The target was the ribosome-associated translation inhibitor RaiA from an Acidobacteriota bacterium.

Target sequence: MRLLLTGRQVEITSTLRRLVDARLAKLERRLGDALMSVQVVLSKEKNRFVAEIVTHARQDHILTGVGTAASWSASLTGAVKKVLQQAETVKGKWQQRKRSATSVRNLPPAVQVRAPRTRRRA

Starting antibody Fv, numbered sequentially along each chain: VH: QVQLQESGPGLVKPSETLSLTCAVSGYSISDFSALGWIRQPPGKGLEWIGSIYLLRFTNYNPSLKSRVTISVDTSKNQFSLKLSSVTAADTAVYYCAGREPGRELFDNWGQGTLVTVSS VL: QSVLTQPPSVSAAPGQKVTISCSGSSSNIGSNGVSWYQQLPGTAPKRLIYDNNRRESGIPDRFSGSKSGTSATLGITGLQTGDEADYYCGTYKADARTVFGGGTKLEIK

This is the structural model for those sequences.
């Protein structure tokens, strides 16, 4: 997984990066090889910690979530939850696409091989 | 004090390309988490056209996707919309918009510009 | 289907209260925060509410928002003639697509 972590008036310490990595682990597990990259923007509003997650997934699907809470841990958990809720609908399309693109070596000759990027629809 | 302002031709011929630019002042477009375009046909509701996230990841309304391009020019603090092969159905007020980090949906809107598609 | 459904219009007298509903599905309102926009005649939309019930800075507390399941509601109390406008709900649909409701025209008698 490629991660870009940005702080907006927030210092990105090694401790905070490790916390981000730990909270993104659920996203990594649930999306698996469909997860291309993740961008995280951290900002702070007075008494609140804001985490925004933008996920780029297979077939150029974009999943986003914002979490706002009294701690980085809770804000990141909230943002991840919103991204995972979006992922549930898109996973059906990946499963559908995966079945359509099953490897020729494992199926009868009439089964279509999955094509990269050419399967994207407008 | 953030301001967004649409510009471009107010009249476009059918089959040609609608091209609009959004100029942003008081805030760097690189600091928005998303930039987008929304349109509103006269007397009708809002229709999202597309967004670009973090100046990189584009996502378009599926009904328009084959005809839409959103691009950015950070050196001019501007972003643009191109909509190809227009018809009368594309006549609308076009809004550019921005989302500051953590704001979920667009919280900064331009004033809108009417684009008429007519022969 | 996938479109957010709002009543086409509501009306009330000054000083009264109205609610505007926004019906969606588990893939949009059920999964994501809802925003509400006011569009005064001839102007761009202005956001009133985000994340279901958070007011934007400068928005009076007579504007309120709530969400239950796959439906969201904008409440306006103490109606004033300046509240006459079109109101739109908005949220994300699956795959980070922005969707808006069809809009509700508020008429002040």
């Amino acid at each position: 997984m490629r991660l870009l972590l940005t702080g907006r008036q927030v210092e990105i310490t090694s401790t905070l990066r490790r916390l981000v990595d730990a909270r993104l682990a659920k996203l990594e597990r649930r999306l698996g090889d469909a997860l291309m990259s993740v961008q995280v923007v951290l900002s702070k509003e007075k008494n609140r910690f804001v985490a925004e997650i933008v996920t780029h997934a297979r077939q150029d699907h974009i999943l986003t979530g914002v979490g706002t809470a009294a701690s980085w841990s809770a804000s990141l958990t909230g943002a991840v939850k919103k991204v995972l809720q979006q992922a549930e609908t898109v996973k059906g399309k990946w499963q559908q696409r995966k079945r359509s693109a099953t490897s020729v070596r494992n199926l009868p000759p009439a089964v279509q091989v999955r094509a990269p990027r050419t399967r994207r629809r407008a | 004090q953030v301001q967004l302002q649409e510009s471009g031709p107010g009249l476009v011929k059918p089959s040609e390309t609608l091209s609009l630019t959004c100029a942003v002042s008081g805030y760097s477009i690189s600091d928005f988490s998303a930039l987008g375009w929304i349109r509103q046909p006269p007397g009708k509701g809002l229709e999202w056209i597309g967004s670009i996230y973090l100046l990189r990841f584009t996502n378009y309304n599926p009904s328009l996707k084959s005809r839409v391009t959103i691009s950015v020019d950070t050196s001019k603090n501007q972003f643009s919309l191109k909509l190809s092969s227009v018809t009368a159905a594309d006549t609308a007020v076009y809004y550019c918009a921005g989302r500051e980090p953590g704001r979920e949906l667009f919280d900064n809107w331009g004033q809108g510009t009417l684009v008429t598609v007519s022969s | 289907q996938s479109v957010l459904t709002q009543p086409p219009s509501v009306s009330a007298a000054p000083g009264q209260k109205v609610t505007i509903s926004c019906s969606g599905s588990s893939s949009n309102i059920g999964s994501n925060g809802v925003s509400w926009y006011q569009q005064l005649p001839g102007t761009a939309p202005k956001r009133l509410i985000y994340d279901n019930n958070r007011r934007e800075s400068g928005i009076p507390d007579r504007f309120s928002g709530s969400k239950s399941g796959t439906s969201a509601t904008l409440g306006i109390t103490g109606l004033q003639t300046g509240d006459e406008a079109d109101y739109y709900c908005g949220t994300y649909k699956a795959d980070a697509r922005t969707v808006f409701g069809g809009g509700t025209k508020l008429e002040i008698k």

All structures and binding effects described here were model predictions, and experiments might show otherwise.

The first variant carried R56E in CDR-H2, where VH R56 had only grazed the target's Q39. With this edit, the binder was expected to bind about as tightly as the starting design, which remained the template. The glutamate formed a hydrogen bond to Q39 and the pose shifted, but neither this bond nor the reversal of charge brought an evident benefit.

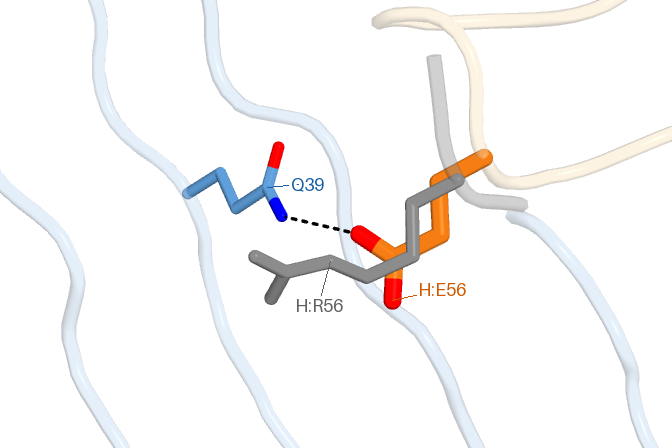
VH R56E beside the target's Q39, with the old side chain in gray, the new one in orange and target residues in blue. In every panel, a dashed line is a polar contact in that particular model; only those that persist from model to model count as bonds in the text.

The edit VL A94P replaced a CDR-L3 alanine that rested against T89, in a helix of the target. The predicted interaction was essentially undisturbed, and the template kept its alanine. Proline lay against the same threonine in a shifted pose, suggesting that the loop could accommodate a rigid ring without profiting from it.

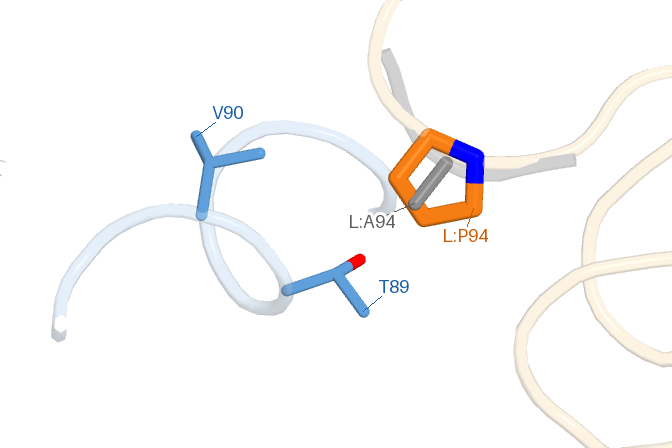
VL A94P with the target's T89 and V90, the old binder superimposed on the new pose.

In CDR-H3, VH E104 lay against the target's V66 and formed a salt bridge with its K82. Carrying E104R, the modelled complex appeared less stable than the template, and the edit was dropped. The pose moved, and arginine retained the V66 contact while forming a salt bridge with the target's E45 and a hydrogen bond to its T68. These apparently did not compensate for placing a positive charge where an acid had paired with lysine.

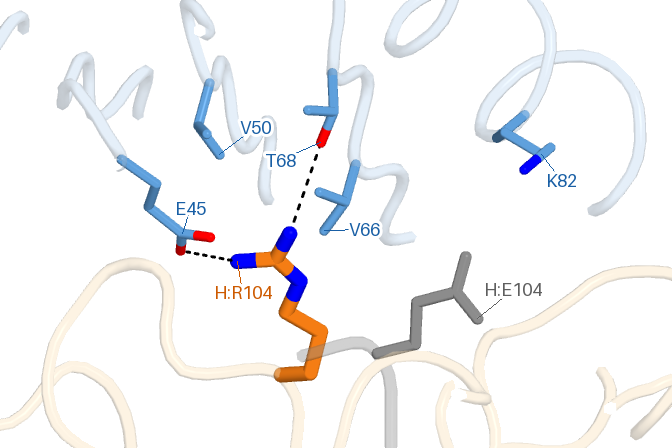
VH E104R among the target's E45, V50, V66, T68 and K82.

The next variant introduced F57D into CDR-H2, where the ring of VH F57 covered the target's strand residues Q39, H56 and I62. With aspartate, the binder was expected to bind far less tightly, so phenylalanine stayed. No reliable pose emerged from which to read new contacts. A short, charged side chain probably could not replace the broad nonpolar surface of the ring.

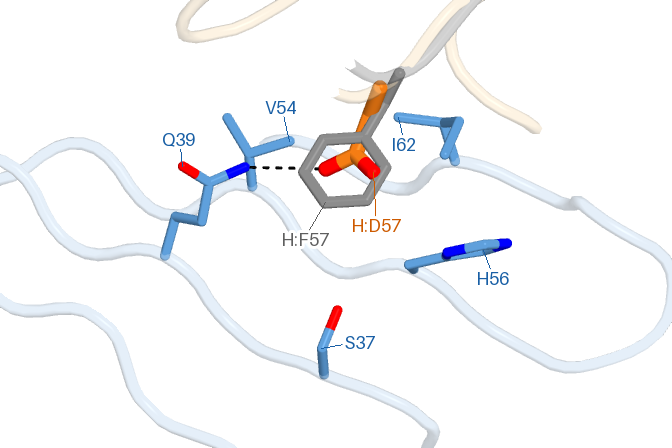
VH F57D with the target's S37, Q39, V54, H56 and I62.

VH G102K added a long, basic side chain to CDR-H3, at a glycine whose backbone was hydrogen-bonded to the target's E52. Due to this edit, the predicted interaction was severely undermined, and the template was unchanged. The variant could not be placed on the target with confidence. Although lysine might seem a natural partner for glutamate, the close backbone approach may have left no room for it, or required a conformation favored by glycine.

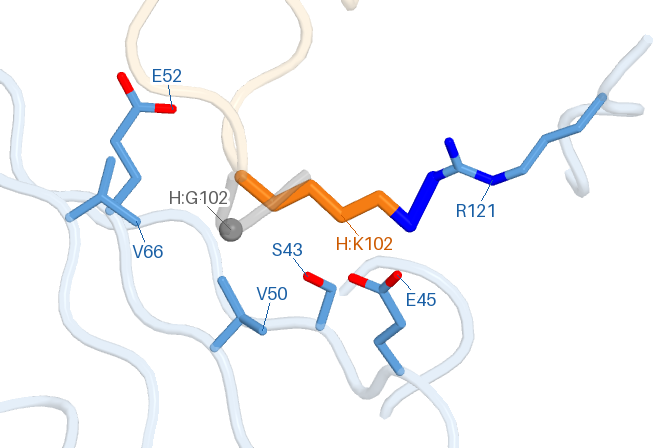
VH G102K with the target's S43, E45, V50, E52, V66 and R121.

The target's E52 also received a hydrogen bond from VH S33 in CDR-H1, the site of the edit S33M. Carrying methionine, the complex was predicted to be more stable, and this variant became the template. The new side chain packed against the target's V41 and E52, while the pose shifted and VH D31 lost its salt bridge to the target's R8. Covering the valine with a flexible, nonpolar chain seemed to be worth more than the polar contacts surrendered.

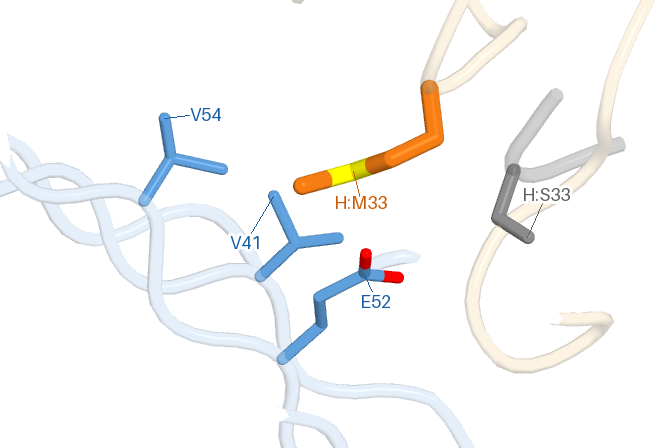
VH S33M with the target's V41, E52 and V54.

In CDR-L1, the edit N32Y enlarged VL N32, which by then made only marginal contact with Q86 in the target's helix. With tyrosine, the binder was expected to bind less tightly, and the edit was not retained. The tyrosine both packed against Q86 and hydrogen-bonded to it. However, the pose changed, VL D95 lost its hydrogen bonds to the backbone of the target's I62, and VH R103 came near the target's similarly charged R121. The added bulk may have improved one contact by displacing others.

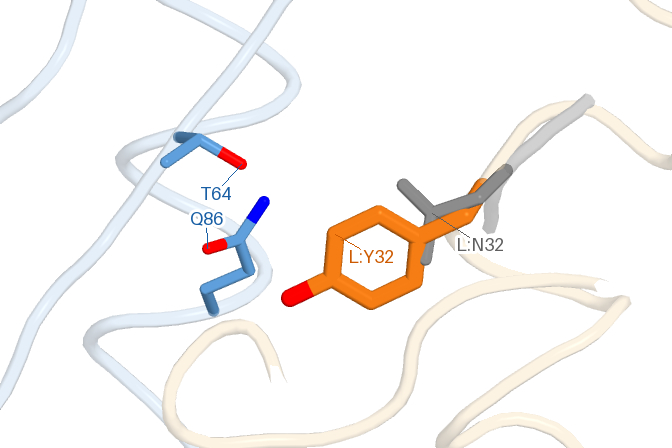
VL N32Y with the target's T64 and Q86.

VH F57Y added a hydroxyl to the ring that now lay across the target's Q39, V54, H56 and I62. The edit left the predicted interaction about as strong as before, and the template kept phenylalanine. Tyrosine maintained the packing on H56 and I62, though not on Q39 or V54. In this setting, preserving an aromatic ring was apparently sufficient.

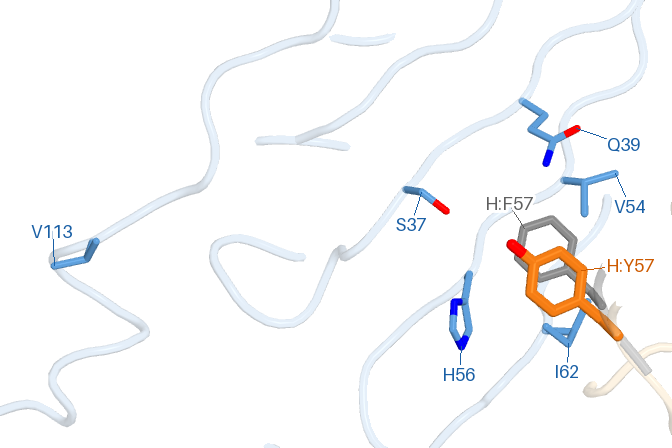
VH F57Y with the target's S37, Q39, V54, H56, I62 and V113.

VH P101V altered a CDR-H3 proline that skimmed the target's R8, V41, S43, E45 and E52 without settling against any of them. Carrying valine, the modelled complex appeared more stable than the template, and the edit was carried forward alongside VH S33M. Valine packed on V41 and E52, the residues also contacted by VH M33. Elsewhere, VL S31 gained a backbone hydrogen bond to the target's K82 and VL A94 settled against its T89, while VL D95 lost a backbone bond to its I62. The branched side chain probably filled the space over V41 better than proline had.

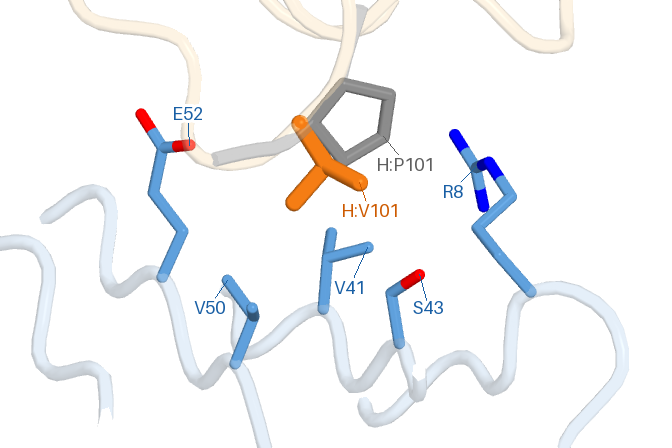
VH P101V with the target's R8, V41, S43, V50 and E52.

The following variant made the edit A94S at VL A94, whose methyl group sat against the target's T89. With serine, the binder was expected to bind more tightly, and the template took up this edit as well. Serine itself only brushed the target's Q85, Q86 and T89, so its own contacts did not explain the gain. VL D51 acquired a salt bridge with the target's R48, and VH F57 packed on its V54, which VH M33 no longer did. VL D95 lost hydrogen bonds to the target's H61 and I62. The benefit may therefore have been indirect.

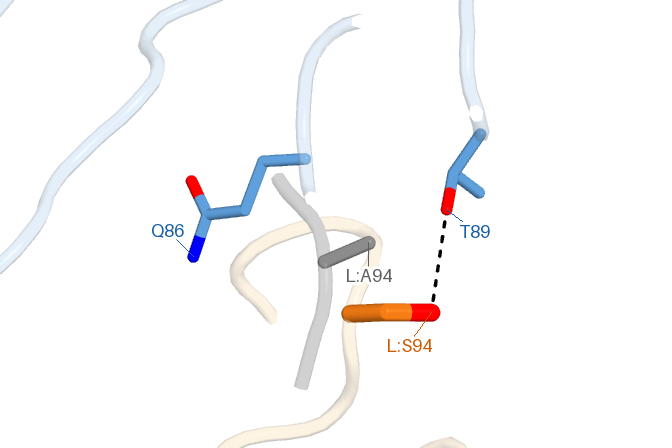
VL A94S with the target's Q86 and T89, the old binder superimposed on the new pose.

VH M33S restored the original serine in place of the methionine that packed on the target's V41 and E52. Due to this reversion, the predicted interaction was greatly weakened, and methionine was kept. Serine recovered its hydrogen bond to E52, and VH E104 paired with the target's K82 again. In the shifted pose, however, VH Y53 left the target's V54, VH R103 lost a salt bridge to its E45, and VL S31 lost the bond to K82. As in the forward edit, nonpolar packing seemed to serve this position better than a hydrogen bond.

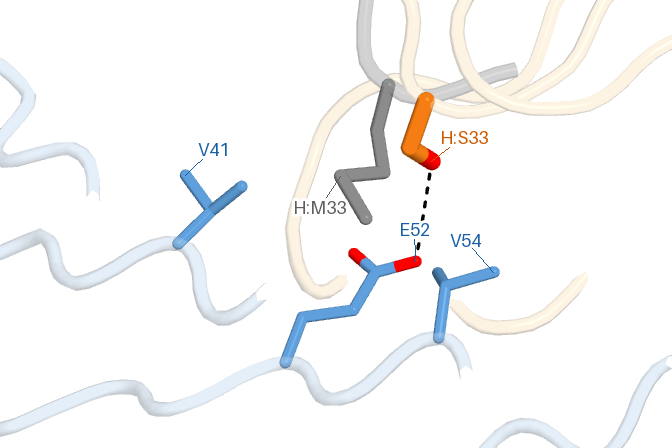
VH M33S with the target's V41, E52 and V54.

In CDR-L3, VL A96V enlarged an alanine that lightly touched the target's I62 and Q86. Carrying valine, the modelled complex appeared far less stable than the template, which was left as it stood. Valine packed on the target's I62 and T64, and VL D95 regained contact with its H61. The pose shifted, though, and VH Y53 lost its packing on the target's T64 and V54, while VH D31 lost its backbone bond to R8. The larger residue may have competed with VH Y53 for space over T64.

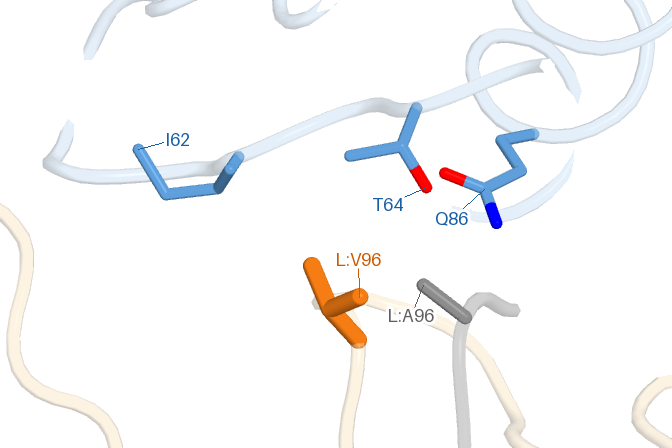
VL A96V with the target's I62, T64 and Q86.

VH D31Y replaced a CDR-H1 aspartate that held the target's R8 through a backbone hydrogen bond. With this edit, the binder was expected to bind about as tightly, and aspartate remained in the template. Tyrosine preserved the bond and added packing against R8. Because the shared contact came from the main chain, the identity of the side chain probably mattered little.

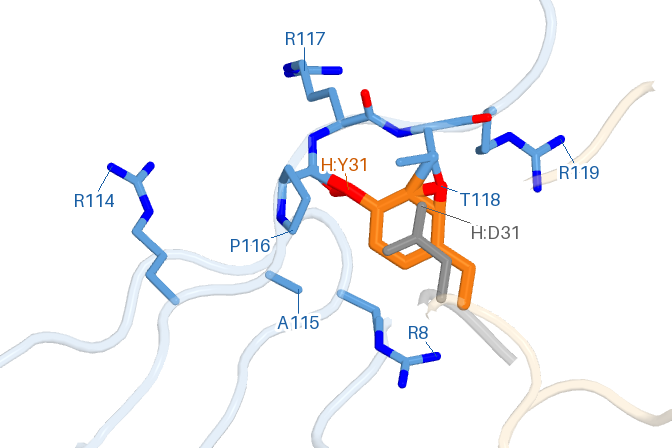
VH D31Y with the target's R8, R114, A115, P116, R117, T118 and R119.

VH F57Y was then examined in the template that had since acquired VH P101V and VL A94S, with phenylalanine still covering the target's Q39, V54, H56 and I62. Here the predicted interaction was severely undermined, and the edit was discarded. Tyrosine formed hydrogen bonds to the target's S37 and Q39 and kept most of the packing, but lost V54. The pose moved, the salt bridge from VL D51 to the target's R48 broke, and VL R97 approached the target's positively charged K93. Since the same edit had been neutral earlier, tolerance of the hydroxyl evidently depended on the rest of the binder.

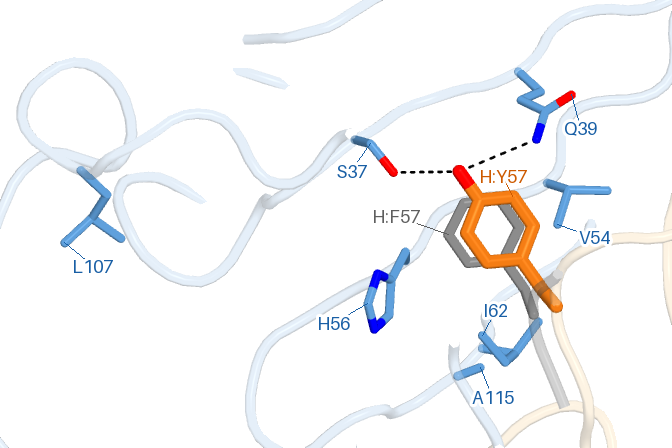
VH F57Y with the target's S37, Q39, V54, H56, I62, L107 and A115.

VL N32L placed a nonpolar residue in CDR-L1, where the asparagine now just reached the target's K82. Carrying leucine, the complex was predicted to be much less stable, and the template was retained. Leucine packed on K82, which also paired with VH E104, but the neighboring VL S31 lost its backbone bond to that lysine. VH L54 moved from the target's V41 to its V54, and VH F57 lost V54. Like tyrosine, a more hydrophobic replacement seemed to gain a local contact while disturbing the wider fit.

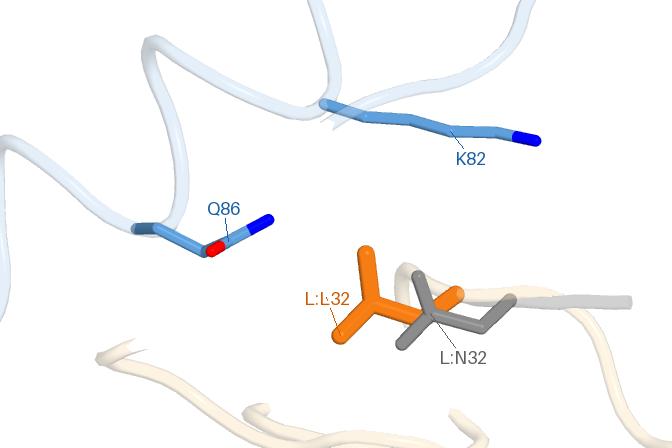
VL N32L with the target's K82 and Q86.

The best design thus combined VH S33M, VH P101V and VL A94S. It was predicted to bind far better than the starting design, with a confidently modelled interface.

Final sequence: VH: QVQLQESGPGLVKPSETLSLTCAVSGYSISDFMALGWIRQPPGKGLEWIGSIYLLRFTNYNPSLKSRVTISVDTSKNQFSLKLSSVTAADTAVYYCAGREVGRELFDNWGQGTLVTVSS VL: QSVLTQPPSVSAAPGQKVTISCSGSSSNIGSNGVSWYQQLPGTAPKRLIYDNNRRESGIPDRFSGSKSGTSATLGITGLQTGDEADYYCGTYKSDARTVFGGGTKLEIK

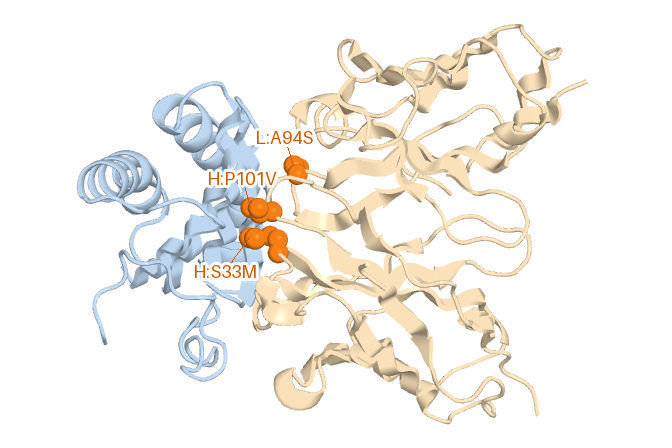
The whole final complex, with the target in pale blue, the binder in pale orange and side chains that differ from the start as orange spheres.

Overall, the predictions favored nonpolar coverage of the target's strands, mainly by VH. Methionine at VH 33 and valine at VH 101 suited the surface around the target's V41, and phenylalanine at VH 57 suited its Q39, V54, H56 and I62, with VH Y53 and L54 packing alongside. The target's E52 was met by a salt bridge from VH R99 and by the backbone of VH G102, a position best left as glycine. Further salt bridges joined VH R103 to the target's E45 and VL D51 to its R48, although these binder residues were never varied. Near the target's helix, the predictions favored modest side chains in VL: asparagine at 32, serine at 94 and alanine at 96. They disfavored added bulk at VL 32 and 96, a positive charge at VH 102 or 104, and aspartate or, in the final setting, tyrosine at VH 57. A new contact was no guarantee of tighter predicted binding, particularly when contacts elsewhere were lost.